A lone glutamate, set on a helix among largely nonpolar neighbours, is the most distinctive residue of the site considered here. The site belongs to a DUF218 domain-containing protein, and the binder is a nanobody, which meets it through its three variable loops, CDR1, CDR2 and CDR3. Structures and outcomes alike are computed by a prediction model; no assay has measured any of them. Residues are numbered sequentially along each chain.

The target sequence is: MQFQEVLIILGSPNLPNGQLGPIAMDRVNYCWELFQIQARPILCTGGFGAHFNTSPWAHAALLKQELASRGVAEDYFLPLALSSNTVDDAVKSKLVIENYSIQSLNILTSQYHVPRVKLIFDEVLPSYSKKYYGVEHQSFIPELDQLIAHEAHALTEIKKNGLYF

The starting nanobody sequence is: QVQLVESGGGLVQAGGSLRLSCAASRSVFLIFRMGWYRQAPGKQRELVADIRYSGKIKYADSVKGRFTIARDNAKNTAYLQMNSLKPEDTAVYYCNAFIIDDDVENLWGQGTQVTVSS

This is the structural model for those sequences.
């Protein structure tokens, strides 16, 4: 299959029991919606980490399993990017993508995370055309307020250093 | 915690060359931007050169064509080759690294004296 575009779904922390959390599931739902509109190869990200994923399965493998259960055929999945953070998402995605004739990246994350994701992916993958998709989540997801606050703090520090979006 | 280890510098005659290096004390995921600022006595600290992870470079106008910055992303190390040095290049040169990780950090080296005699 000739690949011009890819869908890159970025991982989020698992629940304490090792299952995908509501943020990850919302990202999966959006990735599935985009896939149904126009089928494209999918690159799933996320590996392991003490504060991210302590289950026996890589987070990217759980994302792939969920998308496959909805009907995404095996041939649409690129090799997994077993990343440990957002910077590593970009670095490991680049290593996978470089093996293909891909020109355009569709990067799926949460809306609160888009500014930092864009900064990182534009820096690590400057030669690719990129679109950034941010999922909006329900306001009661317990960890969401802390994630939003973390990103706001990070953006403040980035602006102090003359880096804007 | 990451620290910057600087080396190079010293005393050189006008027209000479020096090479500065700056390395992160341990592995980090990505140093987004590395570079040097300098501060001469009685003057404000000014940018000399920086280089982004992507290889994008910025030079101060006063050093263009004479200084070259490079980095080795695998070693988290930057190098500043300073050619055709002038007495006005005399300053303390500070390595700076802007790190994006779980937190955002702006790190400074201890500074390296460069003295250019006439």
């Amino acid at each position: 299959m000739q690949f011009q575009e890819v869908l890159i779904i970025l991982g989020s922390p698992n629940l304490p029991n090792g299952q995908l959390g509501p943020i990850a599931m919302d990202r999966v739902n959006y990735c599935w919606e985009l896939f149904q509109i126009q089928a494209r190869p999918i690159l799933c990200t996320g590996g392991f980490g003490a504060h991210f994923n302590t289950s026996p399965w890589a987070h990217a493998a759980l994302l792939k399993q969920e998308l496959a259960s909805r009907g995404v055929a095996e041939d649409y999945f690129l090799p997994l990017a077993l990343s440990s953070n957002t910077v590593d998402d970009a670095v490991k995605s680049k290593l996978v993508i470089e093996n293909y004739s891909i020109q355009s990246l569709n990067i799926l994350t949460s809306q609160y995370h888009v500014p930092r994701v864009k900064l990182i992916f534009d820096e690590v993958l400057p030669s690719y055309s990129k679109k950034y998709y941010g999922v909006e989540h329900q306001s009661f997801i317990p960890e969401l307020d802390q994630l939003i606050a973390h990103e706001a703090h990070a953006l403040t520090e980035i602006k102090k250093n003359g880096l804007y979006f | 915690q990451v620290q910057l280890v600087e080396s190079g510098g010293g005393l050189v005659q006008a027209g000479g060359s020096l090479r500065l290096s700056c390395a992160a004390s341990r592995s980090v995921f990505l140093i987004f931007r590395m570079g040097w600022y300098r501060q001469a006595p009685g003057k404000q600290r000014e940018l000399v050169a920086d280089i982004r992870y992507s290889g994008k470079i910025k030079y101060a106008d006063s050093v263009k064509g004479r200084f070259t910055i490079a980095r080795d992303n695998a070693k988290n190390t930057a190098y500043l080759q300073m050619n055709s040095l002038k007495p006005e290049d005399t300053a303390v040169y500070y390595c700076n690294a802007f790190i994006i990780d779980d937190d955002v950090e702006n790190l400074w080296g201890q500074g390296t004296q460069v003295t250019v005699s006439s």

The glutamate is Glu123 of the target. In the starting model, the binder's CDR2 holds it twice over: Arg52 forms a salt bridge with it, and Ser54 hydrogen-bonds to it through both backbone and side chain. Around it, the target offers Val87, Leu119, Ile120, Val124, Ile158 and Leu163. The binder's Phe29, Leu30 and Phe32 in CDR1, and Phe98, Ile100 and Val104 in CDR3, pack against parts of this surface. At its edge lies the target's Asn161, which hydrogen-bonds with the binder's Arg33 and Asn106. This starting design is the first template.

The first step combines L30Q + F32N + S54V + V104T. For binding to the target, the set is predicted to be strongly harmful, and the template stays unchanged. In the template, Leu30 packs on the target's Val87, Phe32 on Leu119, Glu123 and Leu163, and Val104 on Ala154, Glu157 and Ile158, while Ser54 bonds to Glu123. The model finds no dependable placement for the variant. One plausible reason is that Gln30 and Asn32 put polar groups where nonpolar side chains had packed, though the four effects cannot be separated.

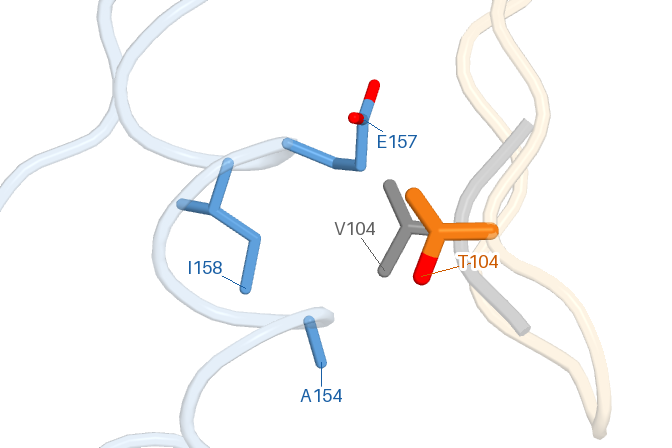
V104T, with the old side chain in gray, the new one in orange and the target's Ala154, Glu157 and Ile158 in blue, the variant being laid onto the earlier design's pose. The close-ups each come from a single predicted structure, whose polar contacts are dashed; some don't hold up in repeat predictions, and the text doesn't count them.

The second step is F29D + F32I, both in CDR1. Next to the template, this variant is predicted to bind the target far better, and both substitutions are carried forward. Asp29 still touches the target's Val87, and Ile32 still packs on Leu119, Glu123 and Leu163. Nearby, Leu30 gains contact with Ile120, Arg33 with Leu163, and Ser54 with Pro126. In CDR3, Asp101 loses its hydrogen bonds to Asn85 and Arg116, and Asp102 its bond to His150. The broader packing may outweigh those losses, but the contacts do not show which substitution matters more.

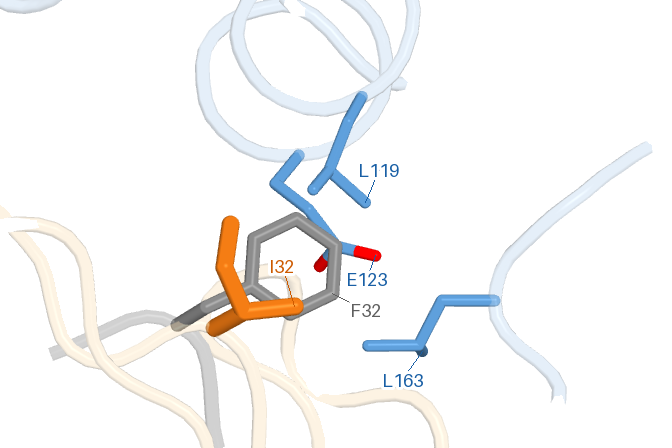
F32I beside the target's Leu119, Glu123 and Leu163.

The third step is D29F + K56R + D102S + N106D. With these in place, the binder is predicted to bind the target much worse, and the template is kept. Phe29 restores the starting residue opposite Val87. Lys56 has no steady contact to lose, and Asp102 lies only loosely against His150. Asn106 both packs on and hydrogen-bonds to the target's Asn161. Without a reliable pose for the variant, the contacts do not identify the cause.

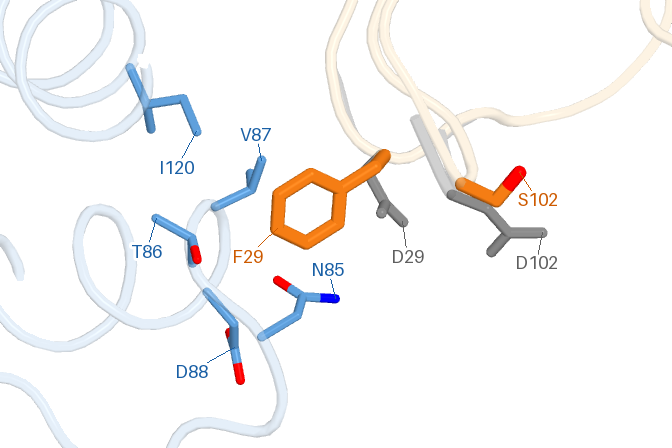
D29F and D102S laid onto the earlier design's pose, with the target's Asn85, Thr86, Val87, Asp88 and Ile120.

The fourth step is V104T + N106D, confined to CDR3. For binding to the target, the pair is predicted to be strongly harmful and is not carried forward. Val104 had packed on Ala154 and Glu157, and Asn106 had bonded to Asn161. A likely contributor is the negative charge that Asp106 brings near the target's Glu157, although the model gives no settled arrangement in which to check it.

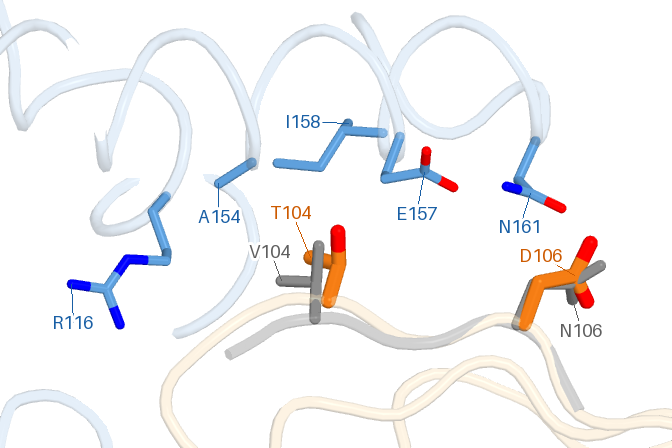
V104T and N106D laid onto the earlier design's pose, with the target's Arg116, Ala154, Glu157, Ile158 and Asn161.

The fifth step is L30V + S54A. Next to the template, this variant is predicted to bind the target far worse, so Leu30 and Ser54 remain. Leu30 spans Val87 and Ile120; Ser54 bonds to Glu123 and also touches Pro126. Alanine has no hydroxyl and cannot replace the serine side chain's hydrogen bond, which may explain part of the loss. The shorter Val30 may also contribute, and the pair does not separate them.

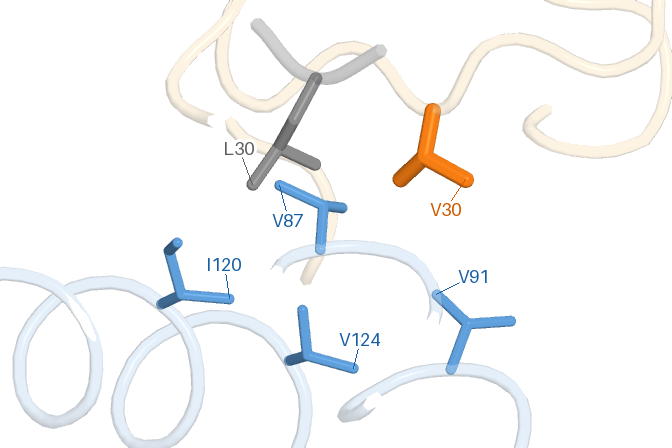
L30V in CDR1, with the target's Val87, Val91, Ile120 and Val124.

The sixth step is F98Y + I100V in CDR3. With both in place, the binder is predicted to bind the target much worse, and the template stands. Phe98 packs on Glu157, Ile158, Asn161 and Leu163, while Ile100 packs on Ile120. Tyrosine keeps the aromatic ring but adds a polar hydroxyl, which may sit poorly in this contact. Valine is also smaller than isoleucine, so the fault cannot be assigned to either alone.

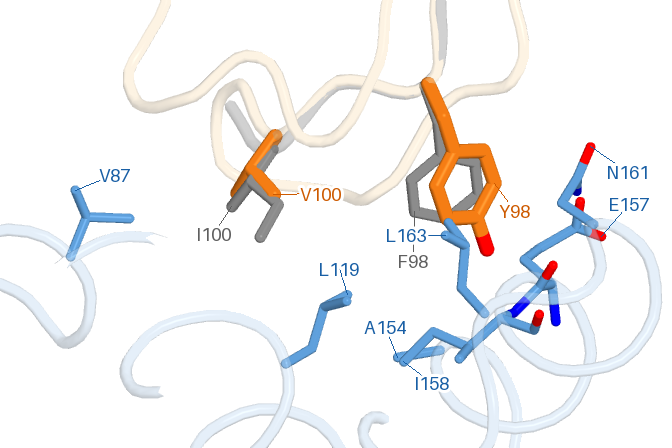
F98Y and I100V laid onto the earlier design's pose, with the target's Val87, Leu119, Ala154, Glu157, Ile158, Asn161 and Leu163.

The seventh step is D29G + Y53R + F98L + D102E. For binding to the target, this set is predicted to be strongly harmful, and none of it is retained. Gly29 removes the side chain beside Val87. Tyr53 had packed on Glu123 and Val124 and bonded to Glu123 through its backbone, while Asp102 had only a loose contact with His150. Leu98 is nonpolar but lacks phenylalanine's ring, a possible cause among several.

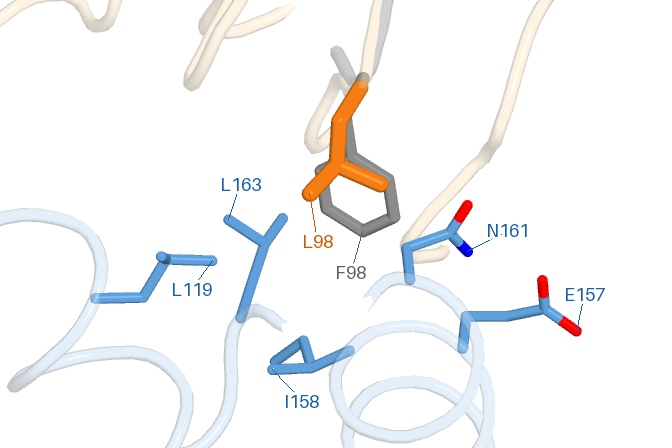
F98L laid onto the earlier design's pose, with the target's Leu119, Glu157, Ile158, Asn161 and Leu163.

The eighth step is E105R + N106D. Next to the template, this variant is predicted to bind the target worse, by a clear but less drastic margin, and the template is unchanged. Here the model does yield a readable interface. Arg105, like Glu105 before it, makes no steady contact. Asp106 still packs on Asn161 but loses the hydrogen bond that Asn106 made. Arg33 gains a hydrogen bond to Asn161 while giving up its packing on Leu163. These exchanges may together account for the decline.

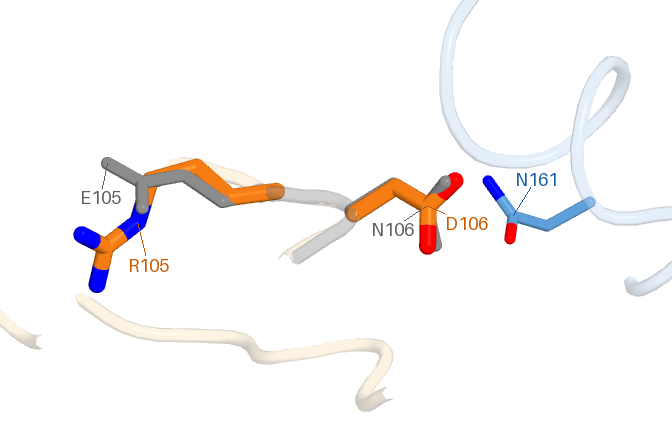
N106D and E105R in CDR3, with the target's Asn161.

The ninth step is I32L + R33K + Y53I + N106D. With these in place, the binder is predicted to bind the target much worse, and the template is retained. Ile32 had packed on Leu119, Glu123 and Leu163, and Arg33 had bonded through its side chain to the backbone of Asn161. Tyr53 had covered Glu123 and Val124. Ile53 lacks tyrosine's aromatic ring and hydroxyl, which may weaken that contact, but four simultaneous changes leave the cause open.

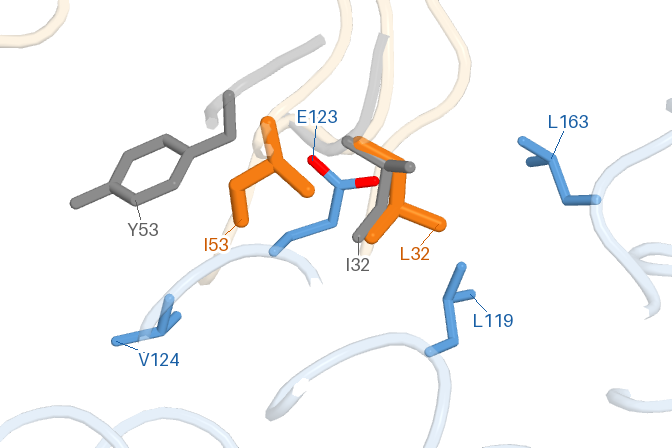
I32L and Y53I laid onto the earlier design's pose, with the target's Leu119, Glu123, Val124 and Leu163.

The tenth step is D29Y + S54D. For binding to the target, the pair is predicted to be strongly harmful, and Asp29 and Ser54 stay. Tyr29 brings an aromatic ring back opposite Val87. At position 54, aspartate replaces a neutral side chain with a negative one next to Glu123, and repulsion between like charges is a reasonable inference. The share due to Tyr29 is unknown.

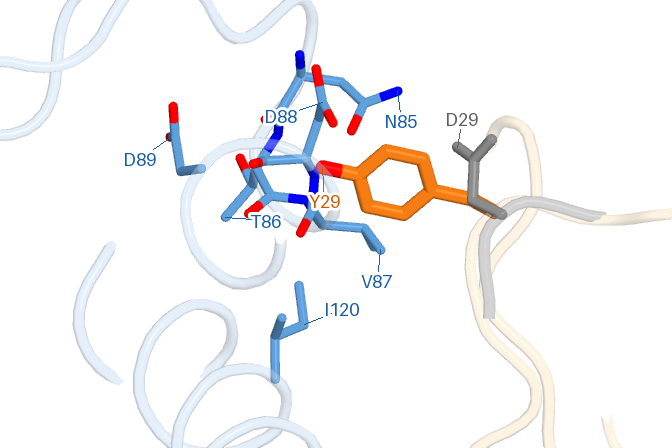
D29Y laid onto the earlier design's pose, with the target's Asn85, Thr86, Val87, Asp88, Asp89 and Ile120.

The eleventh step is S54T + D102L. Next to the template, this variant is predicted to bind the target far worse and is set aside. Threonine keeps the hydroxyl that serine offers to Glu123, but its extra methyl group may crowd a close contact. Leu102 replaces a charged residue lying loosely by His150 with a nonpolar one, and its contribution cannot be isolated.

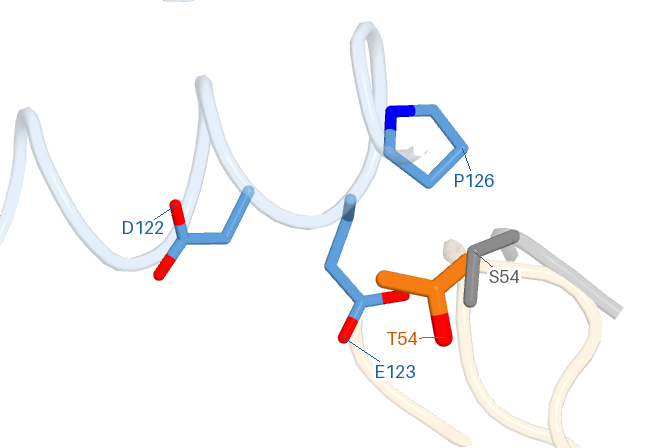
S54T laid onto the earlier design's pose, with the target's Asp122, Glu123 and Pro126.

The twelfth step is D102S + V104T + E105R + N106D, all in CDR3. With these in place, the binder is predicted to bind the target better, and all four are carried forward. Ser102 keeps the loose contact with His150. Thr104 retains Ala154 but gives up Glu157, while Arg105 comes lightly against Glu157. Asp106 packs on Asn161 without the former hydrogen bond and lies near Glu157, a like charge. Arg105's positive charge may partly offset that repulsion, yet E105R + N106D alone was predicted to be worse. The benefit therefore belongs to the set, and the contacts do not fully explain it.

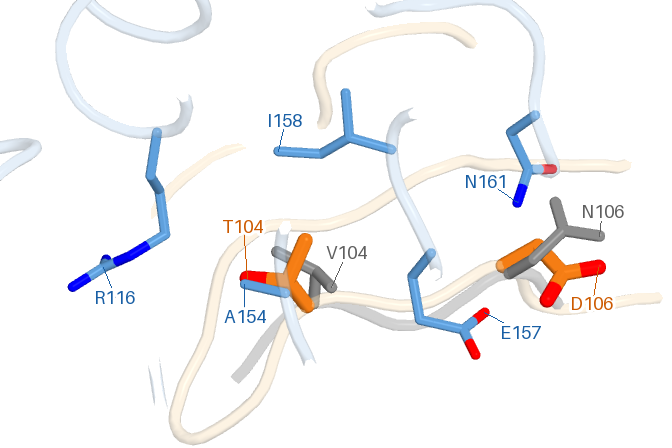
V104T and N106D in CDR3, with the target's Arg116, Ala154, Glu157, Ile158 and Asn161.

The thirteenth step is Y53H + F98Y. For binding to the target, the pair is predicted to be strongly harmful, and the new template is kept. Tyr53 packs on Glu123 and Val124, and Phe98 on Glu157, Ile158, Asn161 and Leu163. As before, the hydroxyl of Tyr98 may be poorly suited to a contact made by packing, but the change at Tyr53 prevents a firm assignment.

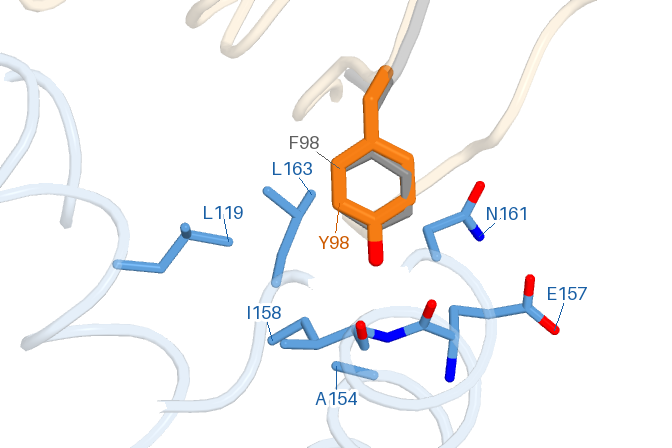
F98Y laid onto the earlier design's pose, with the target's Leu119, Ala154, Glu157, Ile158, Asn161 and Leu163.

The fourteenth step is L30P + S54Y + F98W + R105H. Next to the template, this variant is predicted to bind the target far worse, and nothing is carried forward. Leu30 had packed on Val87 and Ile120, Ser54 had bonded to Glu123, and Arg105 had lightly touched Glu157. Tyr54 and Trp98 are both larger than the residues they replace, so crowding is a possible reason, though no reliable pose confirms it.

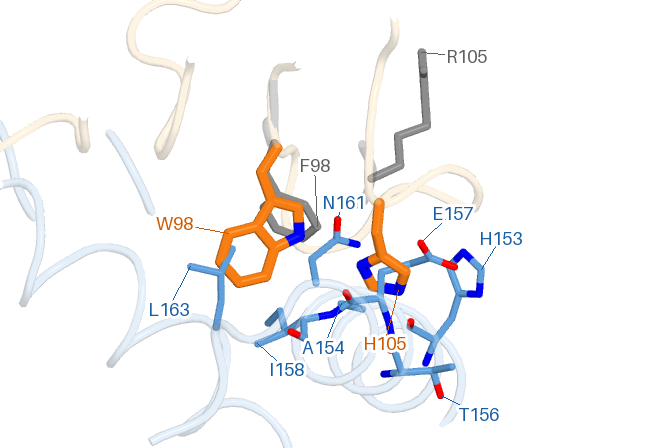
F98W and R105H laid onto the earlier design's pose, with the target's His153, Ala154, Thr156, Glu157, Ile158, Asn161 and Leu163.

The fifteenth step is L30M + S54N + S102N + T104V. With these in place, the binder is predicted to bind the target much worse, and the template stands. Met30 remains nonpolar, and Asn54 remains polar but is bulkier than serine. Asn102 replaces a residue loosely placed by His150, while Val104 restores the starting side chain near Ala154. The contacts do not single out a cause.

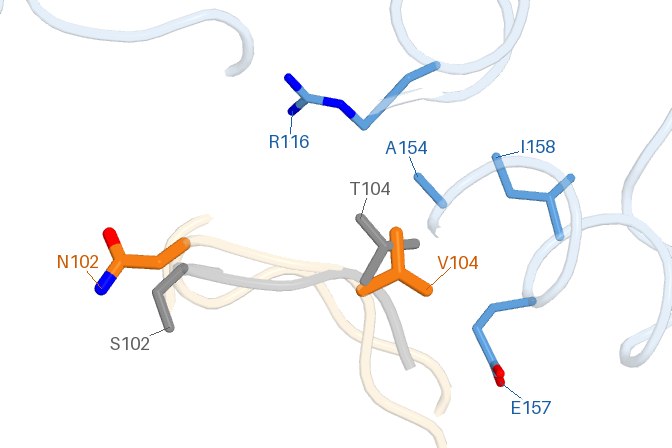
T104V and S102N laid onto the earlier design's pose, with the target's Arg116, Ala154, Glu157 and Ile158.

The best design of the series is thus the template from the twelfth step, carrying F29D + F32I + D102S + V104T + E105R + N106D. It is predicted to bind far better than the starting nanobody.

The final nanobody sequence is: QVQLVESGGGLVQAGGSLRLSCAASRSVDLIIRMGWYRQAPGKQRELVADIRYSGKIKYADSVKGRFTIARDNAKNTAYLQMNSLKPEDTAVYYCNAFIIDSDTRDLWGQGTQVTVSS

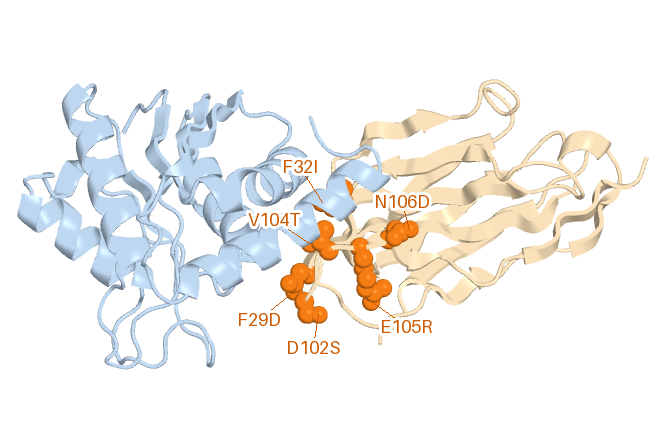
The whole final complex, with the target in pale blue, the binder in pale orange and the side chains that differ from the start shown as orange spheres.

What the predictions favor is a binder that answers Glu123 while covering the nonpolar surface around it. Arg52, never varied, supplies the opposite charge. Ser54 suits a small side chain able to hydrogen-bond: alanine, valine, threonine, aspartate, asparagine and tyrosine all appear in much weaker predicted variants, always with other changes. Tyr53 is best kept as well, since arginine, isoleucine and histidine fare no better in combination.

In CDR1, the predictions favor leucine at position 30, over Val87 and Ile120, and isoleucine at 32, against Leu119 and Leu163. Asp29 belongs to the favored pair, but its separate value is unproven. Arg33 merits keeping for its bond to the backbone of Asn161; lysine was tried only among other changes. In CDR3, phenylalanine is favored at 98, where tyrosine, leucine and tryptophan all accompany large predicted losses, and isoleucine is the prudent choice at 100.

Positions 102, 104, 105 and 106 are best treated as a group. Ser102, Thr104, Arg105 and Asp106 are predicted to help together, whereas smaller subsets containing Asp106 do not. An acidic residue near Glu157 therefore calls for caution, as do polar replacements in the nonpolar contacts and added bulk or negative charge beside Glu123.